# Reading the interface between a nanobody and DnrO

The starting design is a nanobody (VHH) that lies across a helical surface of the DnrO protein from Ottowia beijingensis. The target sequence may represent one domain of that protein.

Target: MKALKWTLAATAVVTLMTLGAPIHAQAQTAAHDHGSAPQSLTLNQGQKWATDAPLRKGMDGIRGLVAPQLKAAHAGKLSAAQYKQLAGKIEREVAGIVENCKLEPAADAQLHGLIAEIGAGVDALNGKSADTRPVDGLLKVTHAVNQYPHYFDHPGFRALPIAH

Starting design: QVQLQESGGGLVQAGGSLRLSCAASGIILSTAFAAWYRQTPGKQRERIAIIYRDGSTDYVDSVKGRFTISRDDAKNTMYLQMNSLIPEDTAVYYCNLFFLGAGGVDQFWGRGTQVTVSS

Modelled complex:
């Protein structure tokens, strides 16, 4: 007789109760969905999420790295090596955010969504994305930079002008 | 399947030196940011040195000039050379890999190695 090993299918359903909704509205998240960022950012009950100084410094740094590259990238004047150098500098800013930023858990979850978009851009800048050219990686990071002030309270942070 | 193994910790007298090693398997070190952290009882883990993918490095002020992070890509191993040790350097030392990509941030940690600096 052959012993069959069944992999136990985890049927754990995480039920998130919503206040003020009928009992039929439940936010369901898979208990095993690890490392996934929100597909889109949300506000804190209609308000922007609080930021701290390390987050603000890191996002100002990323903006300052991206802004001067947009004209040359649009003109096709950046080499693969220059895109990789830019990617490395952006990664250093994110590493500083991850090391030093201390947000409340809900705000931190939204920040991880923003960081995932930046990470996708960085992969493309490094030539590690099969479907995205390095210039498209720069545009993806730029999009994340422009999304940030809509969801996070960072006084004085201005969106980047997008040529195209 | 990523594994990080620290070695080289131990007891040393103040003024002495140690070299910590972090051997990686299941991952290529040069594709990540590699760092050393330390933790003393009752305190949060602190990043003290980092080596970036391009080989450049940064240190916190308390270890600058005394500690040197390095990477040997052929051996897939990161090092921390610790010189002029003082009792305040007593901690558990962890190696860390940090990745940024489309999945966001991923981190991997070693189990830690104890360094004890006696006066």
């Amino acid at each position: 007789m052959k012993a069959l090993k069944w992999t136990l299918a985890a049927t754990a359903v995480v039920t998130l109760m919503t206040l003020g909704a009928p009992i039929h509205a439940q936010a369901q998240t898979a208990a095993h969905d690890h490392g996934s960022a929100p597909q889109s950012l949300t506000l804190n009950q209609g308000q922007k999420w609080a930021t701290d100084a390390p987050l603000r410094k890191g996002m100002d740094g990323i903006r300052g790295l991206v802004a001067p590259q947009l004209k040359a990238a649009h003109a096709g004047k950046l080499s693969a090596a220059q895109y990789k150098q830019l990617a490395g500098k952006i990664e250093r800013e994110v590493a500083g955010i991850v090391e030093n930023c201390k947000l409340e858990p809900a705000a931190d979850a939204q920040l991880h969504g923003l960081i995932a978009e930046i990470g996708a851009g960085v992969d493309a800048l490094n030539g590690k994305s099969a479907d995205t050219r390095p210039v498209d990686g720069l545009l993806k990071v730029t999009h994340a930079v422009n999304q940030y002030p809509h969801y996070f309270d960072h006084p004085g942070f201005r969106a980047l002008p997008i040529a195209h | 399947q990523v594994q990080l193994q620290e070695s080289g910790g131990g007891l040393v007298q103040a003024g002495g030196s140690l070299r910590l090693s972090c051997a990686a398997s299941g991952i290529i070190l040069s594709t990540a940011f590699a760092a050393w952290y330390r933790q003393t009882p009752g305190k949060q883990r602190e990043r003290i040195a980092i080596i970036y993918r391009d080989g450049s490095t940064d240190y916190v002020d308390s270890v600058k000039g005394r500690f040197t992070i390095s990477r040997d890509d052929a051996k897939n191993t990161m090092y921390l050379q610790m010189n002029s040790l003082i009792p305040e350097d007593t901690a558990v030392y962890y190696c860390n890999l940090f990745f940024l990509g489309a999945g966001g941030v991923d981190q991997f940690w070693g189990r830690g190695t104890q360094v004890t600096v006696s006066s």

Residues are numbered sequentially along each chain, not by an antibody scheme. The binder's CDR3 lays F98, L100 and V105 over a largely nonpolar patch formed by target V94, A95, V98 and G119, while binder A102 meets target A120 and D123. From CDR1, F33 rests against target E91 and A95. CDR2 pairs its R53 with target E91 and gathers its Y52, D54 and S56 around target R92. In the framework, Y37 and R47 hydrogen-bond to target E99, and Q44 to target K102.

All structures and outcomes here are computed predictions, and none has been checked by experiment. Each variant is compared with its parent, the best design up to that point.

## R53I

What happens when isoleucine replaces the binder's R53 in CDR2?

Predicted affinity falls. Arginine forms a salt bridge with target E91, although it also sits near the like charge of target K128. Isoleucine only grazes E91, which suggests that the bridge is worth more than any relief from repulsion. The starting design remains the parent.

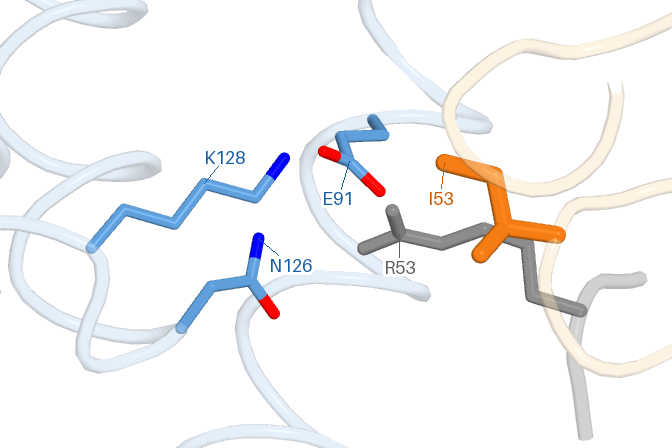
R53I near target E91, N126 and K128, with the old side chain in gray, the new one in orange and target residues in blue. In every panel, a dashed line is a polar contact in that particular model; only those that persist from model to model count as bonds in the text.

## S56I

How does the binder fare with isoleucine in place of CDR2 residue S56?

It scores about level with the parent. Serine's hydrogen bond to target R92 gives way to a faint contact. That bond seems dispensable, perhaps because binder Y52 and D54 also engage the same arginine. The edit is not kept.

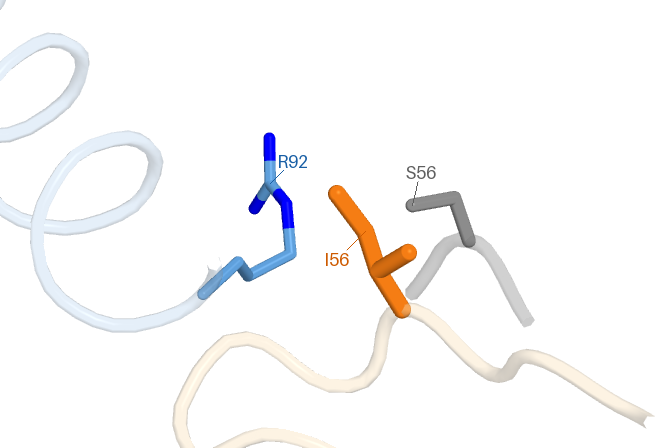
S56I beside target R92.

## R53Y

What does tyrosine do at binder position 53?

The variant scores far below the parent. Tyrosine has no positive charge to pair with target E91, and its rigid ring may be hard to accommodate. The binder cannot be placed reliably, however, so there are no new contacts to confirm either idea.

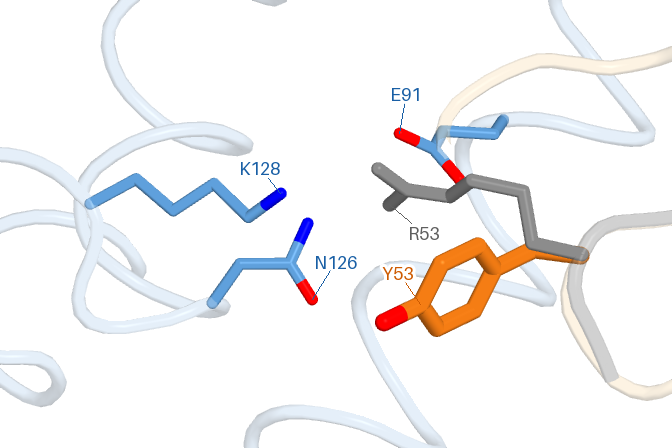
R53Y laid onto the parent's pose, near target E91, N126 and K128.

## F33Y+Y52S+G104S

What follows from one edit in each CDR, F33Y+Y52S+G104S?

Predicted affinity falls sharply, and the binder sits in a different pose. Its residue 33 leaves target E91 and A95 for target V98 and E99. Binder Y52 lies against target R92, whereas S52 just brushes target E99. Binder residue 104 trades a light touch on target A116 for one on D123. Losing the ring beside R92 may contribute, but the three effects cannot be separated.

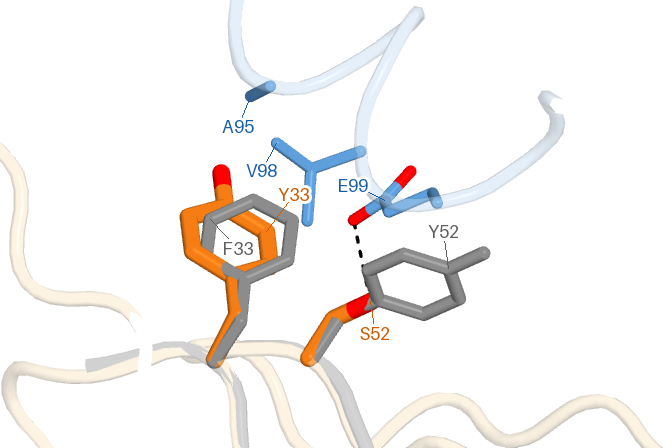
F33Y and Y52S with target A95, V98 and E99, the parent laid onto the new pose.

## G101R

How does arginine compare with glycine at position 101 of CDR3?

It is expected to hurt. Glycine lies lightly against target A116, G119, A120 and D123, and arginine keeps only the touch on A116. The pose shifts: binder A102 loses its contact with target A120 and its backbone hydrogen bond to D123, and binder Y37 loses its bond to target E99. The loop probably needs a small or flexible residue here to stay near the helix.

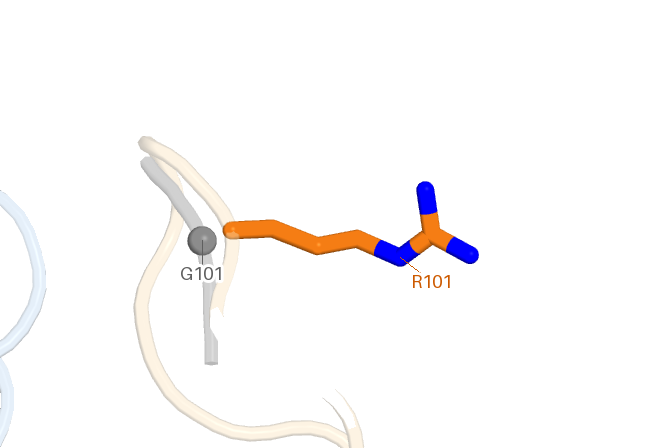
G101R with the parent laid onto the new pose and no target residue near enough to draw.

## Q107M

What is the effect of methionine in place of Q107 in CDR3?

Predicted affinity is essentially unchanged. Both side chains only skim target V98, so the more hydrophobic methionine finds no new surface to cover. The parent keeps its glutamine.

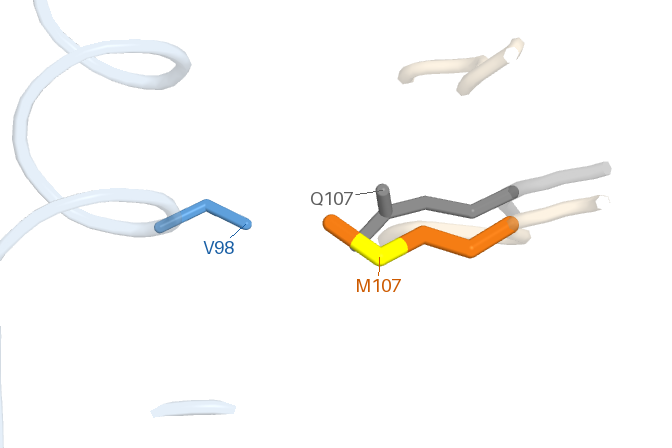
Q107M beside target V98.

## Y52Q+F98G+A102H

Where does Y52Q+F98G+A102H, spanning CDR2 and CDR3, leave the design?

It scores far below the parent, with no dependable pose. In the parent, binder Y52 covers target R92, binder F98 covers target V94, A95 and V98, and binder A102 fits against target A120 and D123. Removing two aromatic rings while enlarging a close-fitting residue could disrupt all three sites, so no single edit can be blamed.

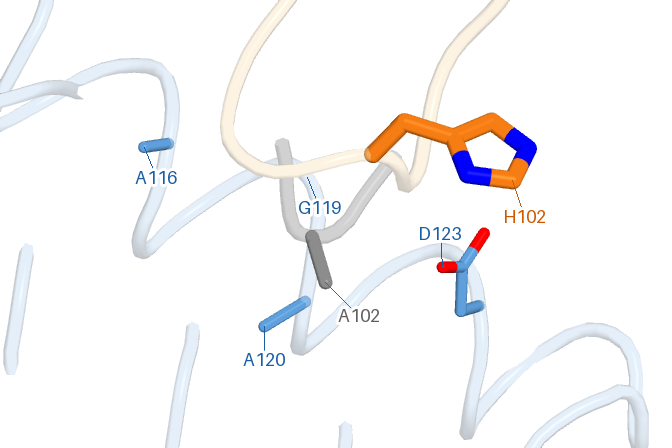
A102H laid onto the parent's pose, with target A116, G119, A120 and D123.

## T31K+F33L+L100I

What comes of T31K+F33L+L100I, two edits in CDR1 and one in CDR3?

The variant roughly ties with the parent and is not carried forward. Binder residue 31 has no steady contact in either form. In a shifted pose, binder L33 keeps target E91 but loses A95, while binder I100 adds target I118 and V122 to the existing E91, V94 and G119 contacts. The gains and losses may offset each other.

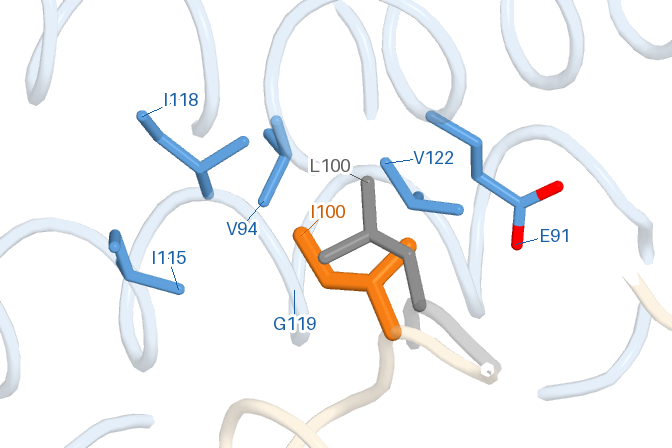
L100I among target E91, V94, I118, G119 and V122, the parent laid onto the new pose.

## F33W+S56M+F98E

How does the binder respond to F33W+S56M+F98E across its three CDRs?

Its predicted affinity falls. With the pose shifted, binder W33 hydrogen-bonds to target E91 and meets V94 and A95, while binder M56 lies against target R92 without the old hydrogen bond. Binder E98 hardly reaches target V98, where phenylalanine covers V94, A95 and V98, and binder L100 loses target E91. A charge facing the nonpolar patch is a plausible cause, though it is not tested alone.

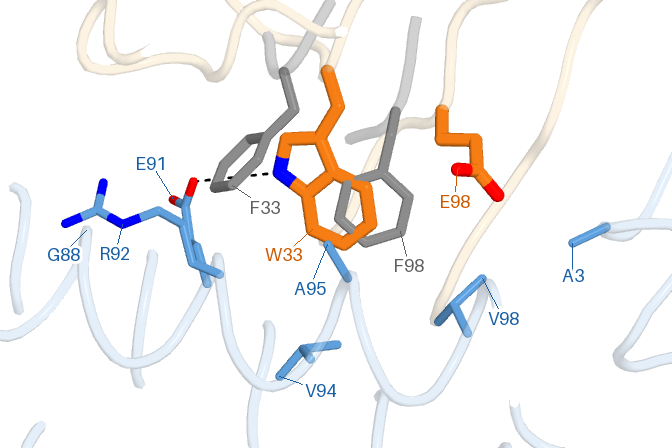
F33W and F98E with target residues including E91, V94, A95 and V98.

## F33I+Y52F+L100I

What results from the three hydrophobic replacements F33I+Y52F+L100I?

Predicted affinity holds about steady. Binder I33 retains target E91 but not A95, and binder I100 retains target E91 and V94 but not G119. Binder F52 still rests on target R92, suggesting that the tyrosine hydroxyl adds little there. The parent is unchanged.

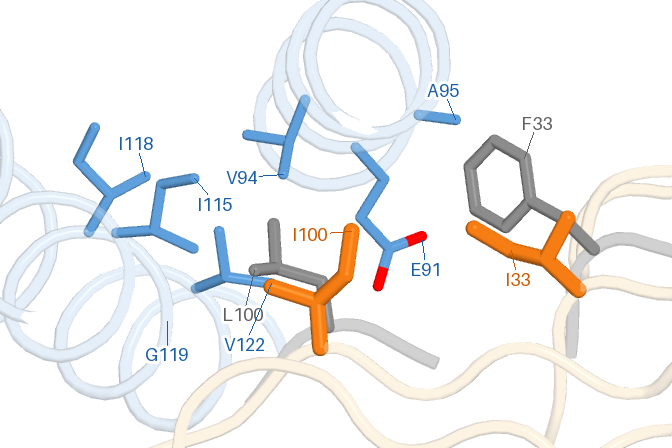
L100I and F33I with target residues including E91, V94, A95 and G119.

## L100S

What does serine do in place of CDR3 residue L100?

The edit is expected to hurt. Leucine's contacts with target E91, V94 and G119 are replaced by a hydrogen bond to the backbone of target I115. As the pose shifts, binder F33 gains target V94, binder V105 gains target H112, and binder R53 forms a salt bridge with target D123, away from K128. However, binder F98 and A102 lose target A95 and A120, respectively. The new contacts apparently cannot repay the lost hydrophobic packing.

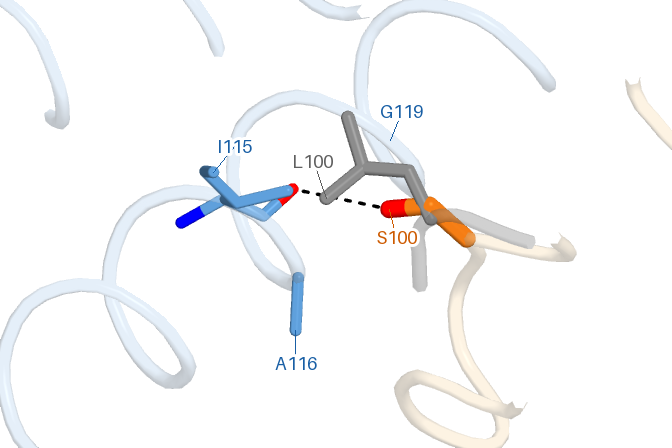
L100S with target I115, A116 and G119, the parent laid onto the new pose.

## R53P+G101S+G104N

How does R53P+G101S+G104N, in CDR2 and CDR3, compare with the parent?

It scores far below, and its position on the target is uncertain. Proline cannot make the salt bridge to target E91, and both replaced glycines lie close to target A116 in the parent. The result agrees with the single edits at binder positions 53 and 101, without showing which change matters most.

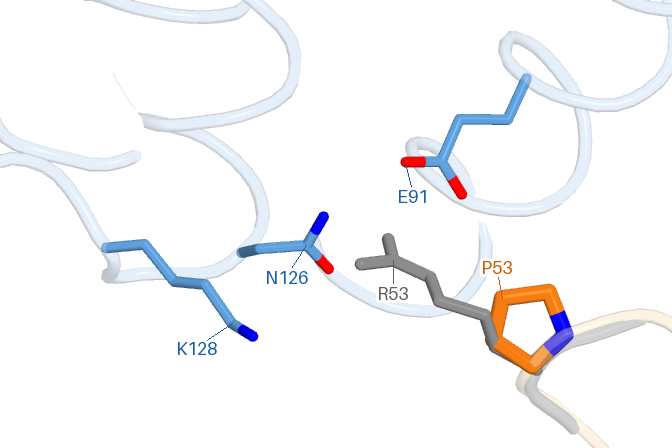
R53P laid onto the parent's pose, near target E91, N126 and K128.

## Q107L

What happens with leucine at position 107 of CDR3?

Predicted affinity rises, and this variant becomes the parent. Glutamine only skims target V98, whereas leucine, in a shifted pose, settles against target A3 near the N-terminus. That nonpolar contact may explain the gain. Since methionine makes no real difference here, shape seems to matter as well as hydrophobicity.

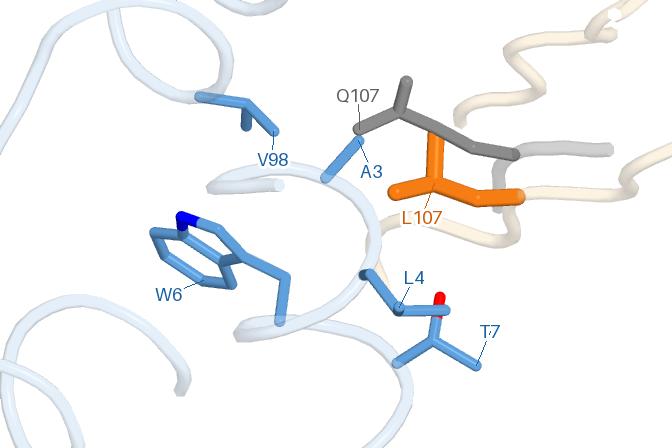
Q107L with target A3, L4, W6, T7 and V98.

## F33I+G103S+D106T

With L107 in place, what does F33I+G103S+D106T do in CDR1 and CDR3?

The variant scores above the parent, and all three edits are carried forward. Binder F33 touches target E91, R92 and A95 in this parent, while I33 touches only E91. Binder residue 103 gains a light contact with target A116, and binder residue 106 has no steady contact before or after. The pose shifts, bringing binder F98 against target E91. Better seating is a possible explanation, but no one edit earns the credit.

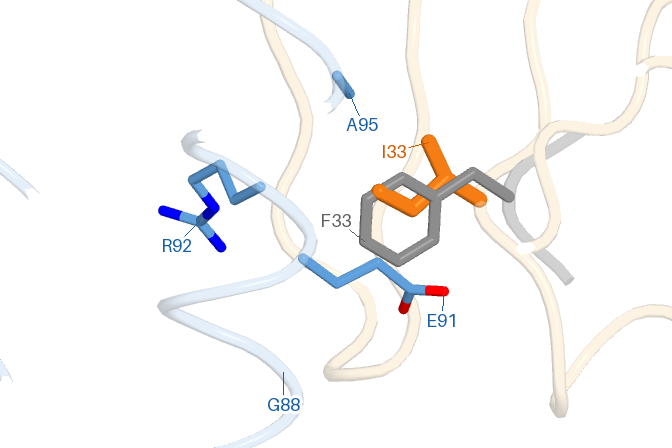
F33I with target G88, E91, R92 and A95.

## A102V

How does valine fare in place of A102 in CDR3?

Predicted affinity falls. Alanine fits against target A120 and makes a backbone hydrogen bond to target D123. Valine contacts D123 in a shifted pose but loses both of those interactions, probably because its branched side chain holds the loop off the helix. Alanine stays.

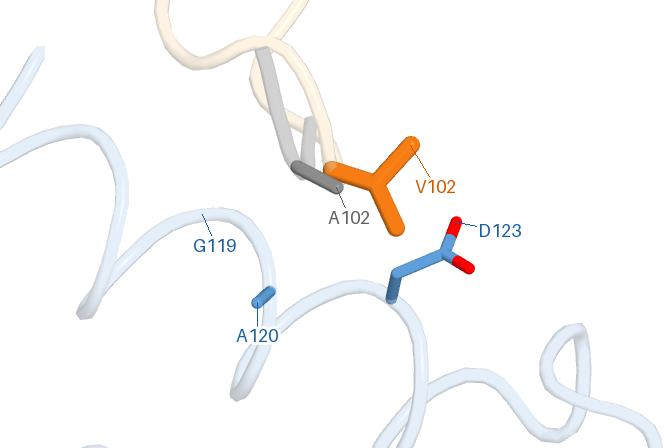
A102V with target G119, A120 and D123, the parent laid onto the new pose.

## I33G

What follows when glycine replaces I33 in CDR1?

The edit is expected to hurt badly. Isoleucine leans on target E91, while glycine makes no steady contact. The shifted binder brings its F108 to target A27, but also its R53 near the like charge of target K128. Since phenylalanine, leucine and isoleucine all appear in variants that hold their ground, position 33 seems to need nonpolar bulk more than one particular shape.

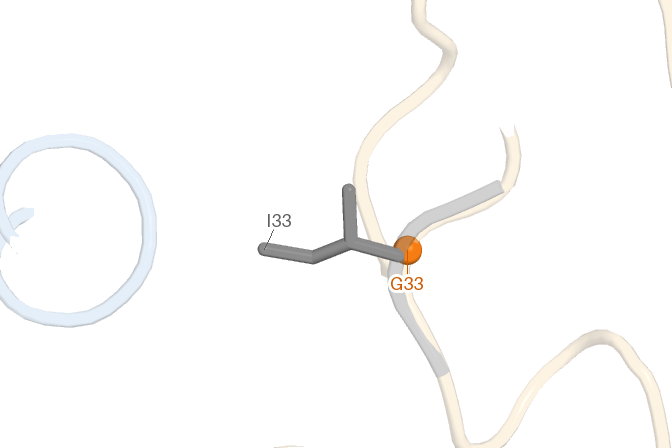
I33G with the parent laid onto the new pose and no target residue close enough to show.

## L100R

What is the effect of arginine at position 100 of CDR3?

Predicted affinity falls steeply, and no reliable pose emerges. In the parent, leucine sits among target E91, V94, G119 and V122 and makes a backbone hydrogen bond to E91. Despite the nearby glutamate, this mostly nonpolar site probably cannot house a long, charged side chain.

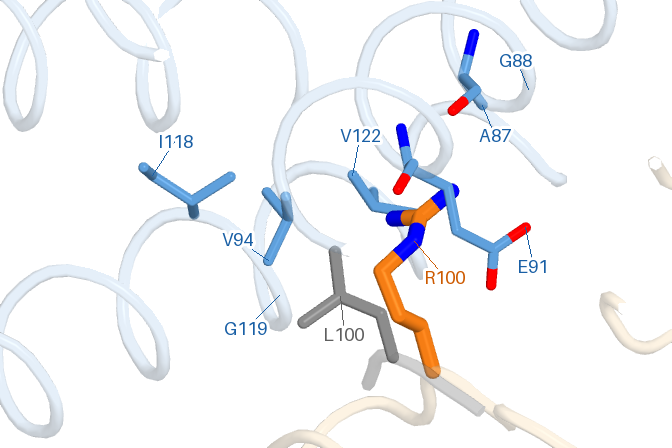
L100R laid onto the parent's pose, with target residues including E91, V94, G119 and V122.

## S103R

What does arginine do at position 103 of CDR3?

It is expected neither to help nor to hurt much. Although the pose shifts, arginine only brushes target A116, just as serine does. The position appears peripheral enough to accept a large side chain. The parent keeps serine.

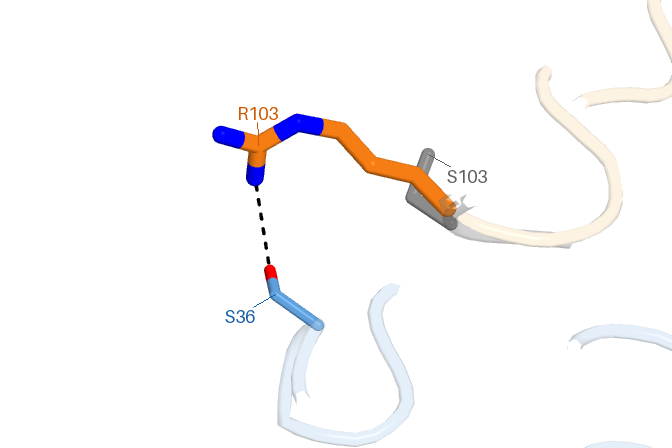
S103R with target S36, the parent laid onto the new pose.

## The resulting design

The best design overall is F33I+G103S+D106T+Q107L. It scores far above the starting design, and its interface is predicted with confidence.

Final sequence: QVQLQESGGGLVQAGGSLRLSCAASGIILSTAIAAWYRQTPGKQRERIAIIYRDGSTDYVDSVKGRFTISRDDAKNTMYLQMNSLIPEDTAVYYCNLFFLGASGVTLFWGRGTQVTVSS

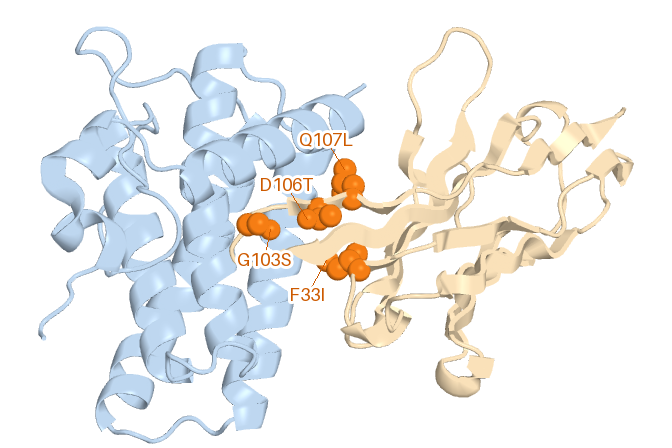
The whole final complex, with the target in pale blue, the binder in pale orange and side chains that differ from the start as orange spheres.

## What DnrO wants from a binder

The predictions favor a hydrophobic center, with binder F98 over target E91, V94, A95 and V98, and binder L100 reaching across to target G119 and V122. Isoleucine at binder position 100 is tolerated in combinations. Beside them, binder position 33 is best filled by a substantial nonpolar residue, which need not be aromatic.

Around that center, the favored design matches charges, pairing binder R53 with target E91 and binder D54 with target R92. It also keeps a ring at binder position 52 against R92 and a hydrogen bond from binder Y37 to target E99, although D54 and Y37 are never edited. Small binder residues, G101 and A102, appear to let CDR3 approach target A120 and D123.

Binder positions 56 and 103 look more permissive. Leucine is favored at binder position 107, though its contact with target A3 is not among the final design's main contacts, so the reason remains uncertain.

The predictions argue against replacing the binder's R53 with an uncharged residue, removing its side chain at 33, enlarging its residues 101 or 102, or putting a polar or charged residue at its position 100. On the weaker evidence of combined edits, they also favor keeping the ring of binder F98.